How can an antibody hold a surface where acidic, basic and greasy side chains sit almost shoulder to shoulder? That is the problem posed by this site on a DUF2007 domain-containing protein from Bacteroidota. Acids call for positive or hydrogen-bonding partners, lysines for acids, backbone contacts or aromatic faces, and the greasy patches for side chains that shed water.

The target, which may be one domain of a longer protein: MEDELKLVFTGSEIEAAFIEELLQENGIGAINRNLLSESIMAGWASGGPEDACELYVEAELAVKAEKIINDYLSSR

The starting antibody, VH then VL: VH: EVQLQQSGAELVKPGASVKLSCTASGFTSTSFKIHWVKQRPEKGLEWIGRINLSRGSTKYDPKFQDKATITADTSSNTAYLQLSSLTSEDTAVYYCAGQDDDPIKYWGQGTTLTVSS VL: DIQMTQSPASLSASVGETVTITCRASGNVFDYLAWYQQKQGKSPQLLVYNADNLADGVPSRFSGSGSGTQYSLKINSLQPEDFGSYYCQHDLNYPYTFGGGTKLEIK

Predicted starting complex, target first:
Amino acid sequence: MEDELKLVFTGSEIEAAFIEELLQENGIGAINRNLLSESIMAGWASGGPEDACELYVEAELAVKAEKIINDYLSSR
Amino acid sequence: EVQLQQSGAELVKPGASVKLSCTASGFTSTSFKIHWVKQRPEKGLEWIGRINLSRGSTKYDPKFQDKATITADTSSNTAYLQLSSLTSEDTAVYYCAGQDDDPIKYWGQGTTLTVSS
Amino acid sequence: DIQMTQSPASLSASVGETVTITCRASGNVFDYLAWYQQKQGKSPQLLVYNADNLADGVPSRFSGSGSGTQYSLKINSLQPEDFGSYYCQHDLNYPYTFGGGTKLEIK
């Protein structure tokens, strides 16, 4: 059984920052990982700006986080 | 088929500590959680905290963090609630409640704790 | 932390009546809302989860509804066995706080 962190969102730096704040407002902490920045620092790039960031949450909160994210995405 | 069996009633003096137990059986999930809930006489339910029975990770309501310590023994599928520095405000029935992948669904029979001089 | 405000605190009703109990959350709980029934001297029992899903074995005269911060439990055609206390609880994030409860008494 996988356990600690699960990926719940992939998107642009701006989108990920907003969604991270949305989750935090609902008591769900997330780890925002900027893959584009890491690739540039390592001397290569992977993916585009629209896939630059990944958000991870504790596994037990993943379904709830996805509900919050999907509710937001469907309402805009 | 999931069953939660709680330890028996306790009568303790103020200032002491007590350790209540809850033994789970019949579950299959490796994410099975035991929640502890307090109910004072003629009062509502208060959520204290929970433990993941196999991993031992805990979460608490902040107002109970200095009062309650939740632990588990994975070999016996038993969760414990330790309450410290007991006062008359700790007199209550304490329930354990079980959660697999769904909401909290299974309840123990409750353990009555009386704190009296 | 999300606070749950439950109303009414007590309610008198007759067998056959329809009653509604409400629960208001201090913030959106995204339908992560459960209802429990507790008969005197007994442990709580799950009635409704995820706002509107009836737990196994619960009679269809019970129903949950609501969204966002406002949720309700409706009991159609009250039966003698329905008298007792009712609690809402959110389970969006920790702590999983309960409402203050509603005592349903026979009139």
């Amino acid at each position: 059984m996988e356990d600690e962190l699960k990926l719940v969102f992939t998107g642009s730096e701006i989108e990920a920052a907003f969604i991270e704040e949305l989750l935090q407002e609902n008591g769900i902490g997330a780890i925002n990982r900027n893959l584009l920045s890491e690739s540039i620092m390592a001397g290569w790039a992977s993916g585009g700006p629209e896939d630059a960031c990944e958000l991870y949450v504790e596994a037990e909160l993943a379904v709830k986080a996805e509900k919050i994210i999907n509710d937001y995405l469907s309402s805009r | 088929e999931v069953q939660l069996q709680q330890s028996g009633a306790e009568l303790v003096k103020p200032g002491a500590s007590v350790k209540l137990s809850c033994t789970a059986s019949g579950f299959t999930s490796t994410s099975f959680k035991i929640h502890w809930v307090k109910q004072r006489p003629e009062k509502g339910l208060e959520w204290i905290g929970r433990i993941n029975l196999s991993r031992g990770s805990t979460k608490y309501d902040p107002k109970f963090q200095d009062k309650a310590t939740i632990t588990a023994d994975t070999s016996s599928n038993t969760a414990y609630l330790q309450l410290s520095s007991l006062t008359s405000e700790d007199t209550a029935v304490y329930y354990c409640a079980g959660q697999d992948d769904d909401p909290i669904k299974y309840w123990g029979q409750g353990t009555t704790l009386t704190v009296s001089s | 932390d999300i606070q749950m405000t439950q109303s009414p605190a007590s309610l008198s009703a007759s067998v056959g009546e329809t009653v509604t109990i409400t629960c208001r959350a201090s913030g959106n709980v995204f339908d992560y809302l459960a209802w429990y029934q507790q008969k005197q001297g007994k442990s709580p029992q799950l009635l409704v989860y995820n706002a509107d899903n009836l737990a196994d074995g619960v009679p269809s005269r019970f129903s949950g509804s609501g969204s966002g911060t406002q949720y309700s439990l409706k009991i159609n055609s009250l039966q003698p066995e329905d008298f007792g206390s009712y609690y809402c609880q959110h389970d969006l994030n920790y702590p999983y706080t309960f409402g203050g409860g509603t005592k349903l008494e026979i009139k």

Residues are numbered sequentially along each chain. Every structure here is modelled, and whether a swap helps or hurts binding is a computed forecast that no experiment has checked.

What does the starting design do? In its model, VH answers the acids: Lys33 and Arg50 form salt bridges with the target's Glu60, Arg55 with Asp3, and Lys59 with Glu58. VL covers the rest. Phe30 lies against Asn26, Lys67, Ile68 and Asp71, Tyr32 against Lys64, and Tyr94 against Glu60, with a hydrogen bond. Asp91, through its backbone, and Tyr96 both hydrogen-bond to Lys64, while Asn93 bonds to the backbone of Asn26.

Do the paired VL swaps L92W and N93S, in CDR-L3, raise, lower or preserve binding to the target? They are predicted to raise it, and both are carried forward. Leu92 only grazes the target, whereas Trp92 covers Ile28, Lys64, Lys67 and Ile68 and hydrogen-bonds to the backbone of Asn26. Ser93 gives up Asn93's bond to that backbone and rests on Gly27. The larger aromatic surface probably helps, though the two swaps are not separated.

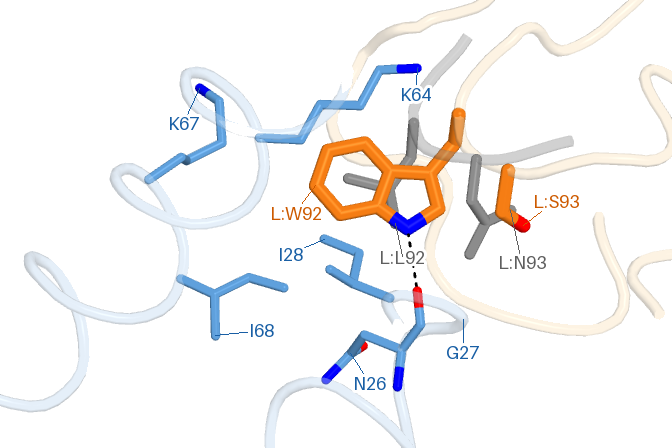
VL L92W and N93S near the target's Asn26, Gly27, Ile28, Lys64, Lys67 and Ile68, with old side chains in gray, new ones in orange and the target's residues in blue. Throughout, dashed lines are the polar contacts of just the one model drawn; a bond that most other predictions lack is treated as absent in the text.

Are VL Y32F, in CDR-L1, and D91Y, in CDR-L3, expected to increase affinity for the target? No; a decrease is expected, so the best design so far stands. Tyr32 lies on Lys64, and Asp91 bonds to the same lysine through its backbone. The model settles on no position for either newcomer. Losing a negative charge near a lysine may hurt, but the pair cannot be split.

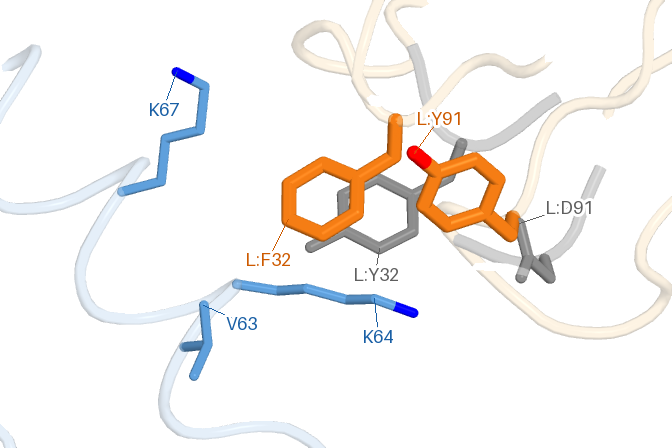
VL Y32F and D91Y near the target's Val63, Lys64 and Lys67.

Is it true that VH R55S, in CDR-H2, and VL F30I, in CDR-L1, would leave binding unaffected? No, binding is predicted to drop, and neither swap is kept. Arg55 now merely grazes Met1 and Glu4, while Phe30 rests on Asn26 and Lys67. Isoleucine is greasy but lacks the flat aromatic ring, which may matter beside a lysine. The new side chains have no reliable placement.

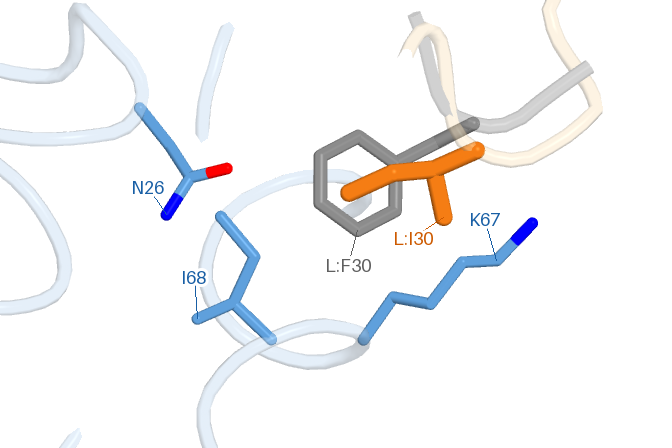
VL F30I near the target's Asn26, Lys67 and Ile68.

Do VL Y32R and W92E reduce the binder's affinity for the target? Yes, affinity is predicted to fall sharply, and the best design so far is unchanged. Tyr32 covers Lys64; Trp92 spans Ile28, both lysines and Ile68. Arginine brings positive charge towards lysines, and glutamate is a poor match for the greasy isoleucines. Either mismatch could contribute, but the new contacts are unresolved.

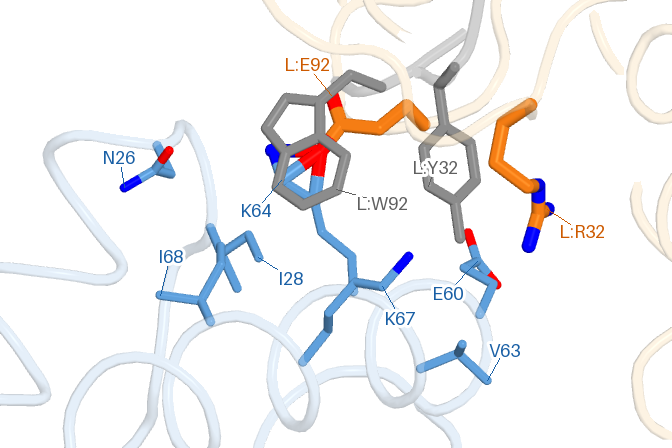
VL W92E and Y32R near the target's Asn26, Ile28, Glu60, Val63, Lys64, Lys67 and Ile68.

Does the variant with VH R55P and VL F30V show enhanced affinity over the best design so far? No, its predicted affinity is diminished, and both swaps are dropped. Arg55 has only light contact with Met1 and Glu4, but Phe30 covers Asn26 and Lys67. Valine offers less surface than phenylalanine and no ring, a plausible cost. Neither replacement can be placed with confidence, so proline's share is unknown.

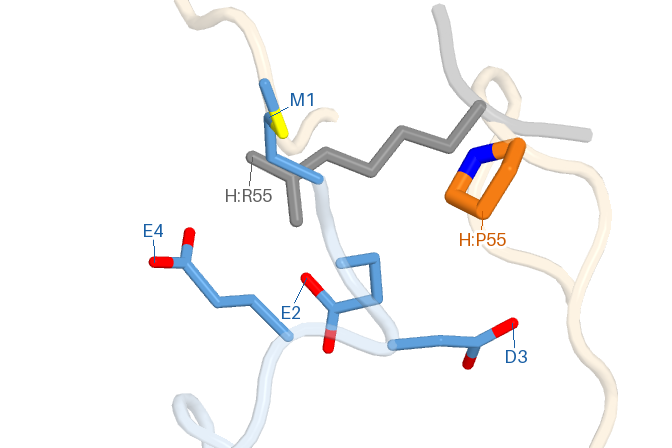
VH R55P near the target's Met1, Glu2, Asp3 and Glu4.

Would VL D91Y and Y94E, both in CDR-L3, raise, lower or preserve binding? They are predicted to lower it by a wide margin, so neither is carried forward. Asp91's backbone bonds to Lys64, and Tyr94 both covers Glu60 and hydrogen-bonds to it. Glutamate at 94 would set one negative charge near another, a likely source of repulsion. How the new residues actually sit is unclear.

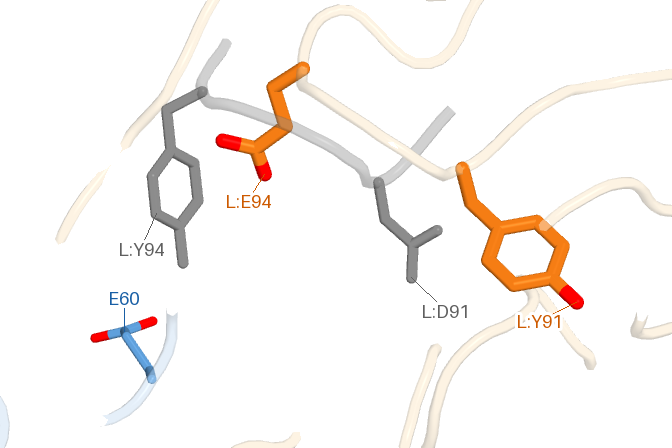
VL D91Y and Y94E near the target's Glu60.

Is the VL pair Y32F and Y94H expected to increase affinity? No; a large decrease is expected, and the best design so far remains in place. Tyr32 rests on Lys64, and Tyr94 covers and hydrogen-bonds to Glu60. Histidine is smaller than tyrosine and may cover the glutamate less well. With no dependable pose for either new side chain, the loss cannot be assigned to one swap.

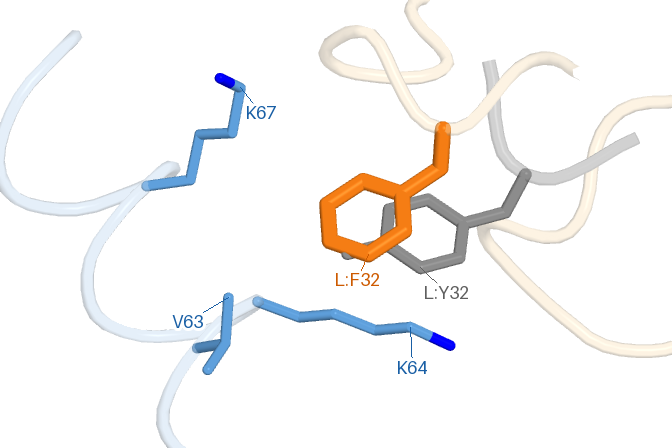
VL Y32F near the target's Val63, Lys64 and Lys67.

Would VH S54M, in CDR-H2, and VL Y94R leave binding to the target unaffected? No, binding is predicted to drop, and the pair is set aside. Residue 54 has no steady contact before or after. Arg94 gains salt bridges with Glu58 and Glu60, and VH Lys33 now rests on Glu60. Yet Phe30 loses Asn26, Trp92 its bond to that residue's backbone, and Ser93 its contact with Gly27. New charge pairing seems not to repay those losses.

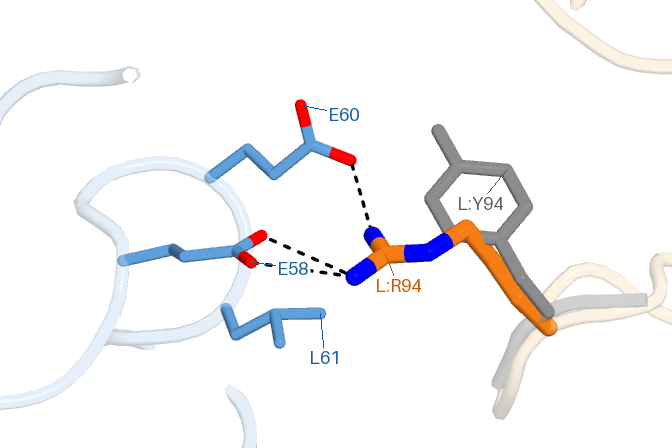
VL Y94R near the target's Glu58, Glu60 and Leu61.

Do VH R55S and VL Y94F reduce affinity for the target? Yes, affinity is predicted to decrease, and the best design so far holds. Arg55 only brushes Met1 and Glu4. Tyr94 covers Glu60 and hydrogen-bonds to it; phenylalanine keeps the ring but has no hydroxyl for such a bond. That may explain part of the drop, although the new side chains are not reliably placed.

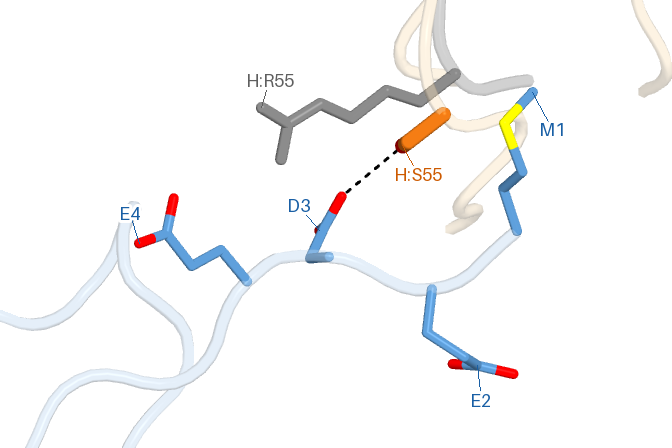
VH R55S near the target's Met1, Glu2, Asp3 and Glu4.

Does the variant with VH G56A, in CDR-H2, and VL F30N show enhanced affinity? No, it is predicted to be diminished, and neither swap is retained. Gly56 barely meets Met1, and Ala56 has no steady contact. Asn30 keeps Lys67 but loses Asn26, probably because it is smaller and has no ring. Elsewhere Arg55 settles on Met1, while Lys59 loses its salt bridge with Glu58, Trp92 its bond to the Asn26 backbone, and Ser93 its contact with Gly27.

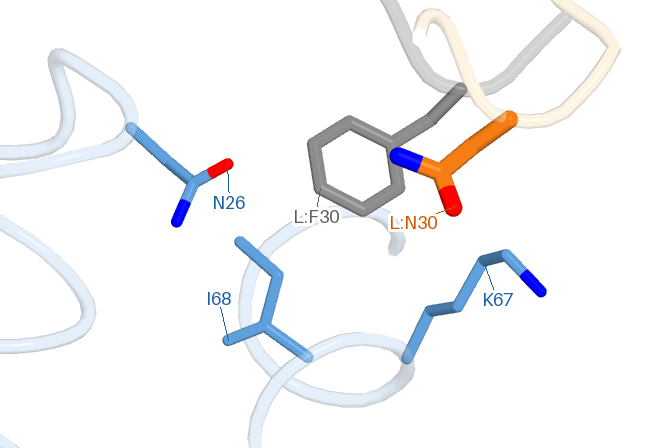
VL F30N near the target's Asn26, Lys67 and Ile68.

Do VH K33S, in CDR-H1, and VL S93H raise, lower or preserve binding? They are predicted to lower it greatly, so the best design so far stays as it is. Lys33 forms a salt bridge with Glu60, and Ser93 rests on Gly27. Serine is short and uncharged, so it cannot replace that salt bridge. Histidine is bulkier than serine, but its effect here is not isolated, and neither pose is clear.

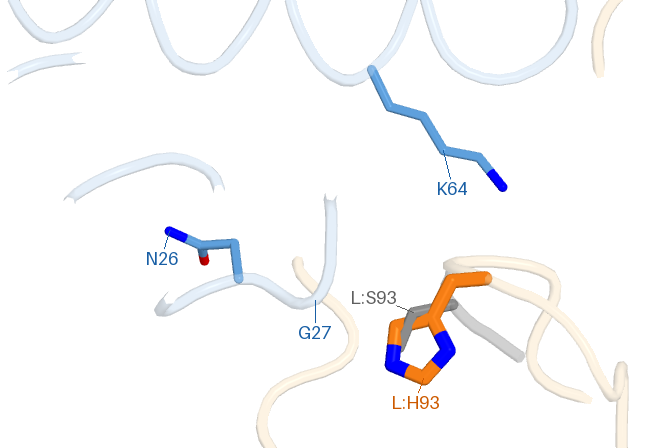
VL S93H near the target's Asn26, Gly27 and Lys64.

Are VH R50H and R55I, both in CDR-H2, expected to increase affinity? No; a large decrease is expected, and both are discarded. Arg50 holds Glu60 through a salt bridge, while Arg55 makes only faint contact with Met1 and Glu4. Histidine is shorter and less reliably charged than arginine, so a weakened hold on the acid is a reasonable suspicion. The replacements' contacts remain unknown.

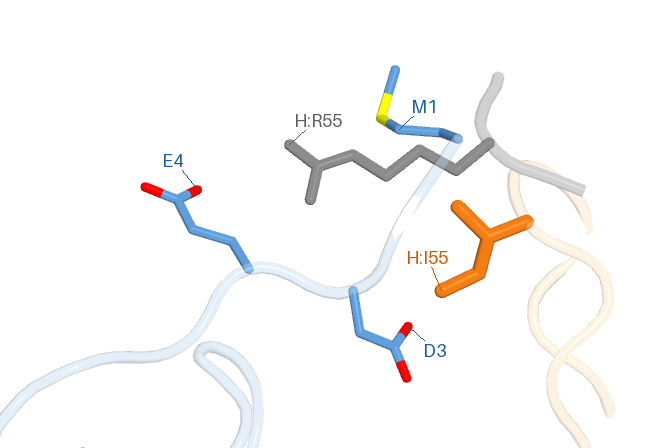
VH R55I near the target's Met1, Asp3 and Glu4.

Is it true that VH G56Q and VL F30K would leave binding unaffected? No, binding is predicted to drop steeply, and the best design so far is kept. Gly56 hardly meets Met1, whereas Phe30 covers Asn26 and Lys67. Lysine at 30 would bring positive charge towards Lys67, which should be unfavourable. No trustworthy pose shows where either new side chain goes.

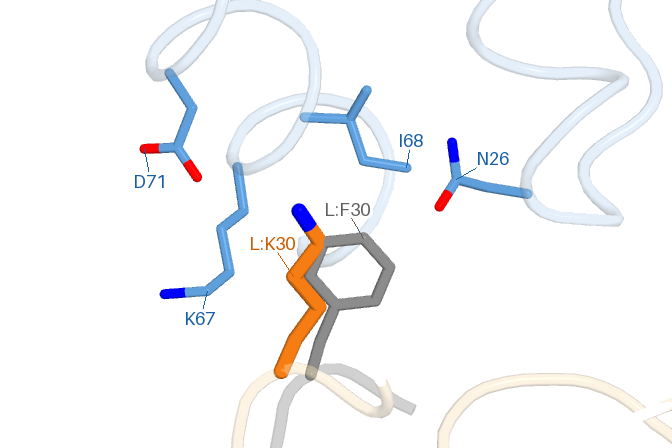
VL F30K near the target's Asn26, Lys67, Ile68 and Asp71.

Do VL Y32F and W92L reduce the binder's affinity? No, affinity is predicted to increase, and both swaps join the best design so far. Phe32 covers Val63, Lys64 and Lys67, where Tyr32 met only Lys64. Leu92 gives up most of Trp92's contacts and only grazes Asn26, Lys64 and Ile68. Ser93 now bonds to the Asn26 backbone, and Phe30 trades Asn26 for Asp71. A greasier ring may suit Val63, but Y32F failed in other company, so the pairing matters.

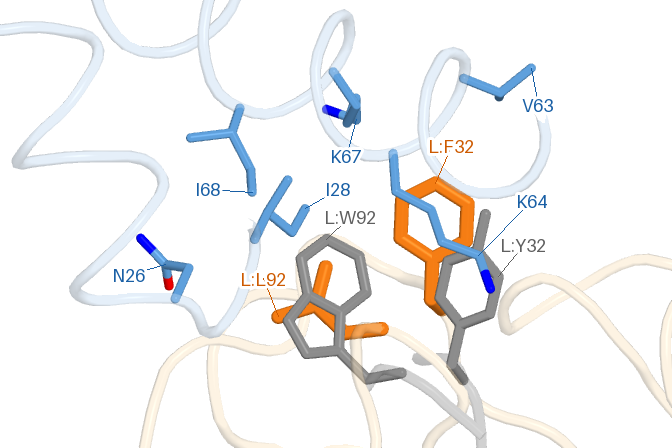
VL W92L and Y32F near the target's Asn26, Ile28, Val63, Lys64, Lys67 and Ile68.

Does the variant with VL D31G, in CDR-L1, and L92V show enhanced affinity? No, it is predicted to be much diminished, and neither swap is adopted. Asp31 lightly touches Lys67, and Leu92 grazes Asn26, Lys64 and Ile68. Glycine removes a negative charge near a lysine, and valine is smaller than leucine. Such light contacts do not fully explain so large a fall, and the new poses are uncertain.

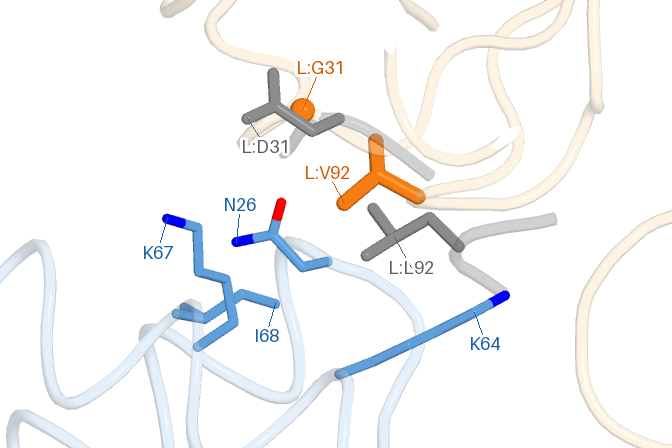
VL L92V and D31G near the target's Asn26, Lys64, Lys67 and Ile68.

Do VH K33F and R55S raise, lower or preserve binding? They are predicted to raise it by a large margin, and both are carried forward. Phe33 exchanges Lys33's salt bridge for packing against Glu60. Ser55 hydrogen-bonds to Asp3, where Arg55 only grazed Glu2 and Glu4. Arg50 now bridges Asp3 as well as Glu60, Asn52 hydrogen-bonds to Asp3, and Leu92 packs on Lys64. The better-satisfied Asp3 probably helps, but R55S fell short with other partners, so neither swap earns sole credit.

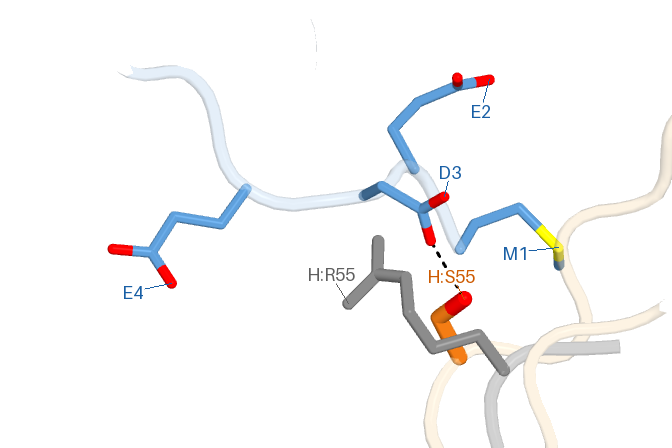
VH R55S near the target's Met1, Glu2, Asp3 and Glu4.

Which design is the overall best? It is this last one, predicted to bind far better than the start, from which it differs by VH K33F and R55S and VL Y32F and N93S. Position 92 is leucine again.

The final antibody, VH then VL: VH: EVQLQQSGAELVKPGASVKLSCTASGFTSTSFFIHWVKQRPEKGLEWIGRINLSSGSTKYDPKFQDKATITADTSSNTAYLQLSSLTSEDTAVYYCAGQDDDPIKYWGQGTTLTVSS VL: DIQMTQSPASLSASVGETVTITCRASGNVFDFLAWYQQKQGKSPQLLVYNADNLADGVPSRFSGSGSGTQYSLKINSLQPEDFGSYYCQHDLSYPYTFGGGTKLEIK

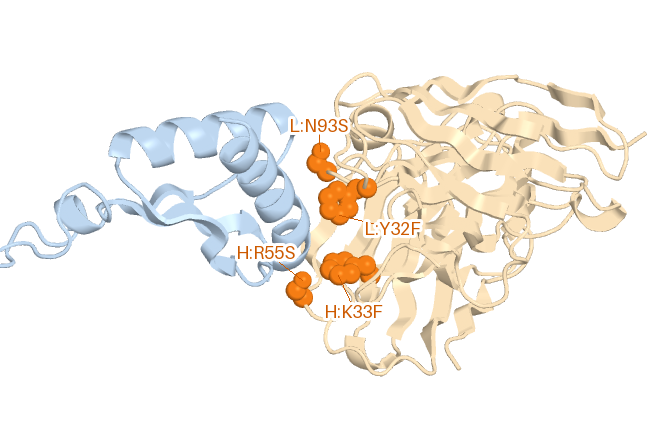
The whole final complex, with the target in pale blue, the binder in pale orange and the side chains that differ from the start as orange spheres.

So what does this target want from a binder? On the VH side, the predictions favor arginine at 50 for Asp3 and Glu60, with Asn52 and Ser55 hydrogen-bonding to Asp3 and Lys59 paired with Glu58. Phenylalanine at 33 works beside Glu60 when Ser55 comes with it; serine at 33 appears only in a losing pair.

On the VL side, they favor an aromatic ring at 30, since isoleucine, valine, asparagine and lysine all sit in losing pairs. Phenylalanine at 32 suits Val63 and the lysines, but only alongside some partners. Position 92 accepts tryptophan or leucine in the right setting, while glutamate and valine accompany large losses. Tyrosine is the safest choice at 94, where it ends up against Leu61, and Asp91 is best left alone. Avoid adding positive charge near Lys64 and Lys67, or negative charge near Glu60. Because every trial joins two swaps, these are leanings rather than rules.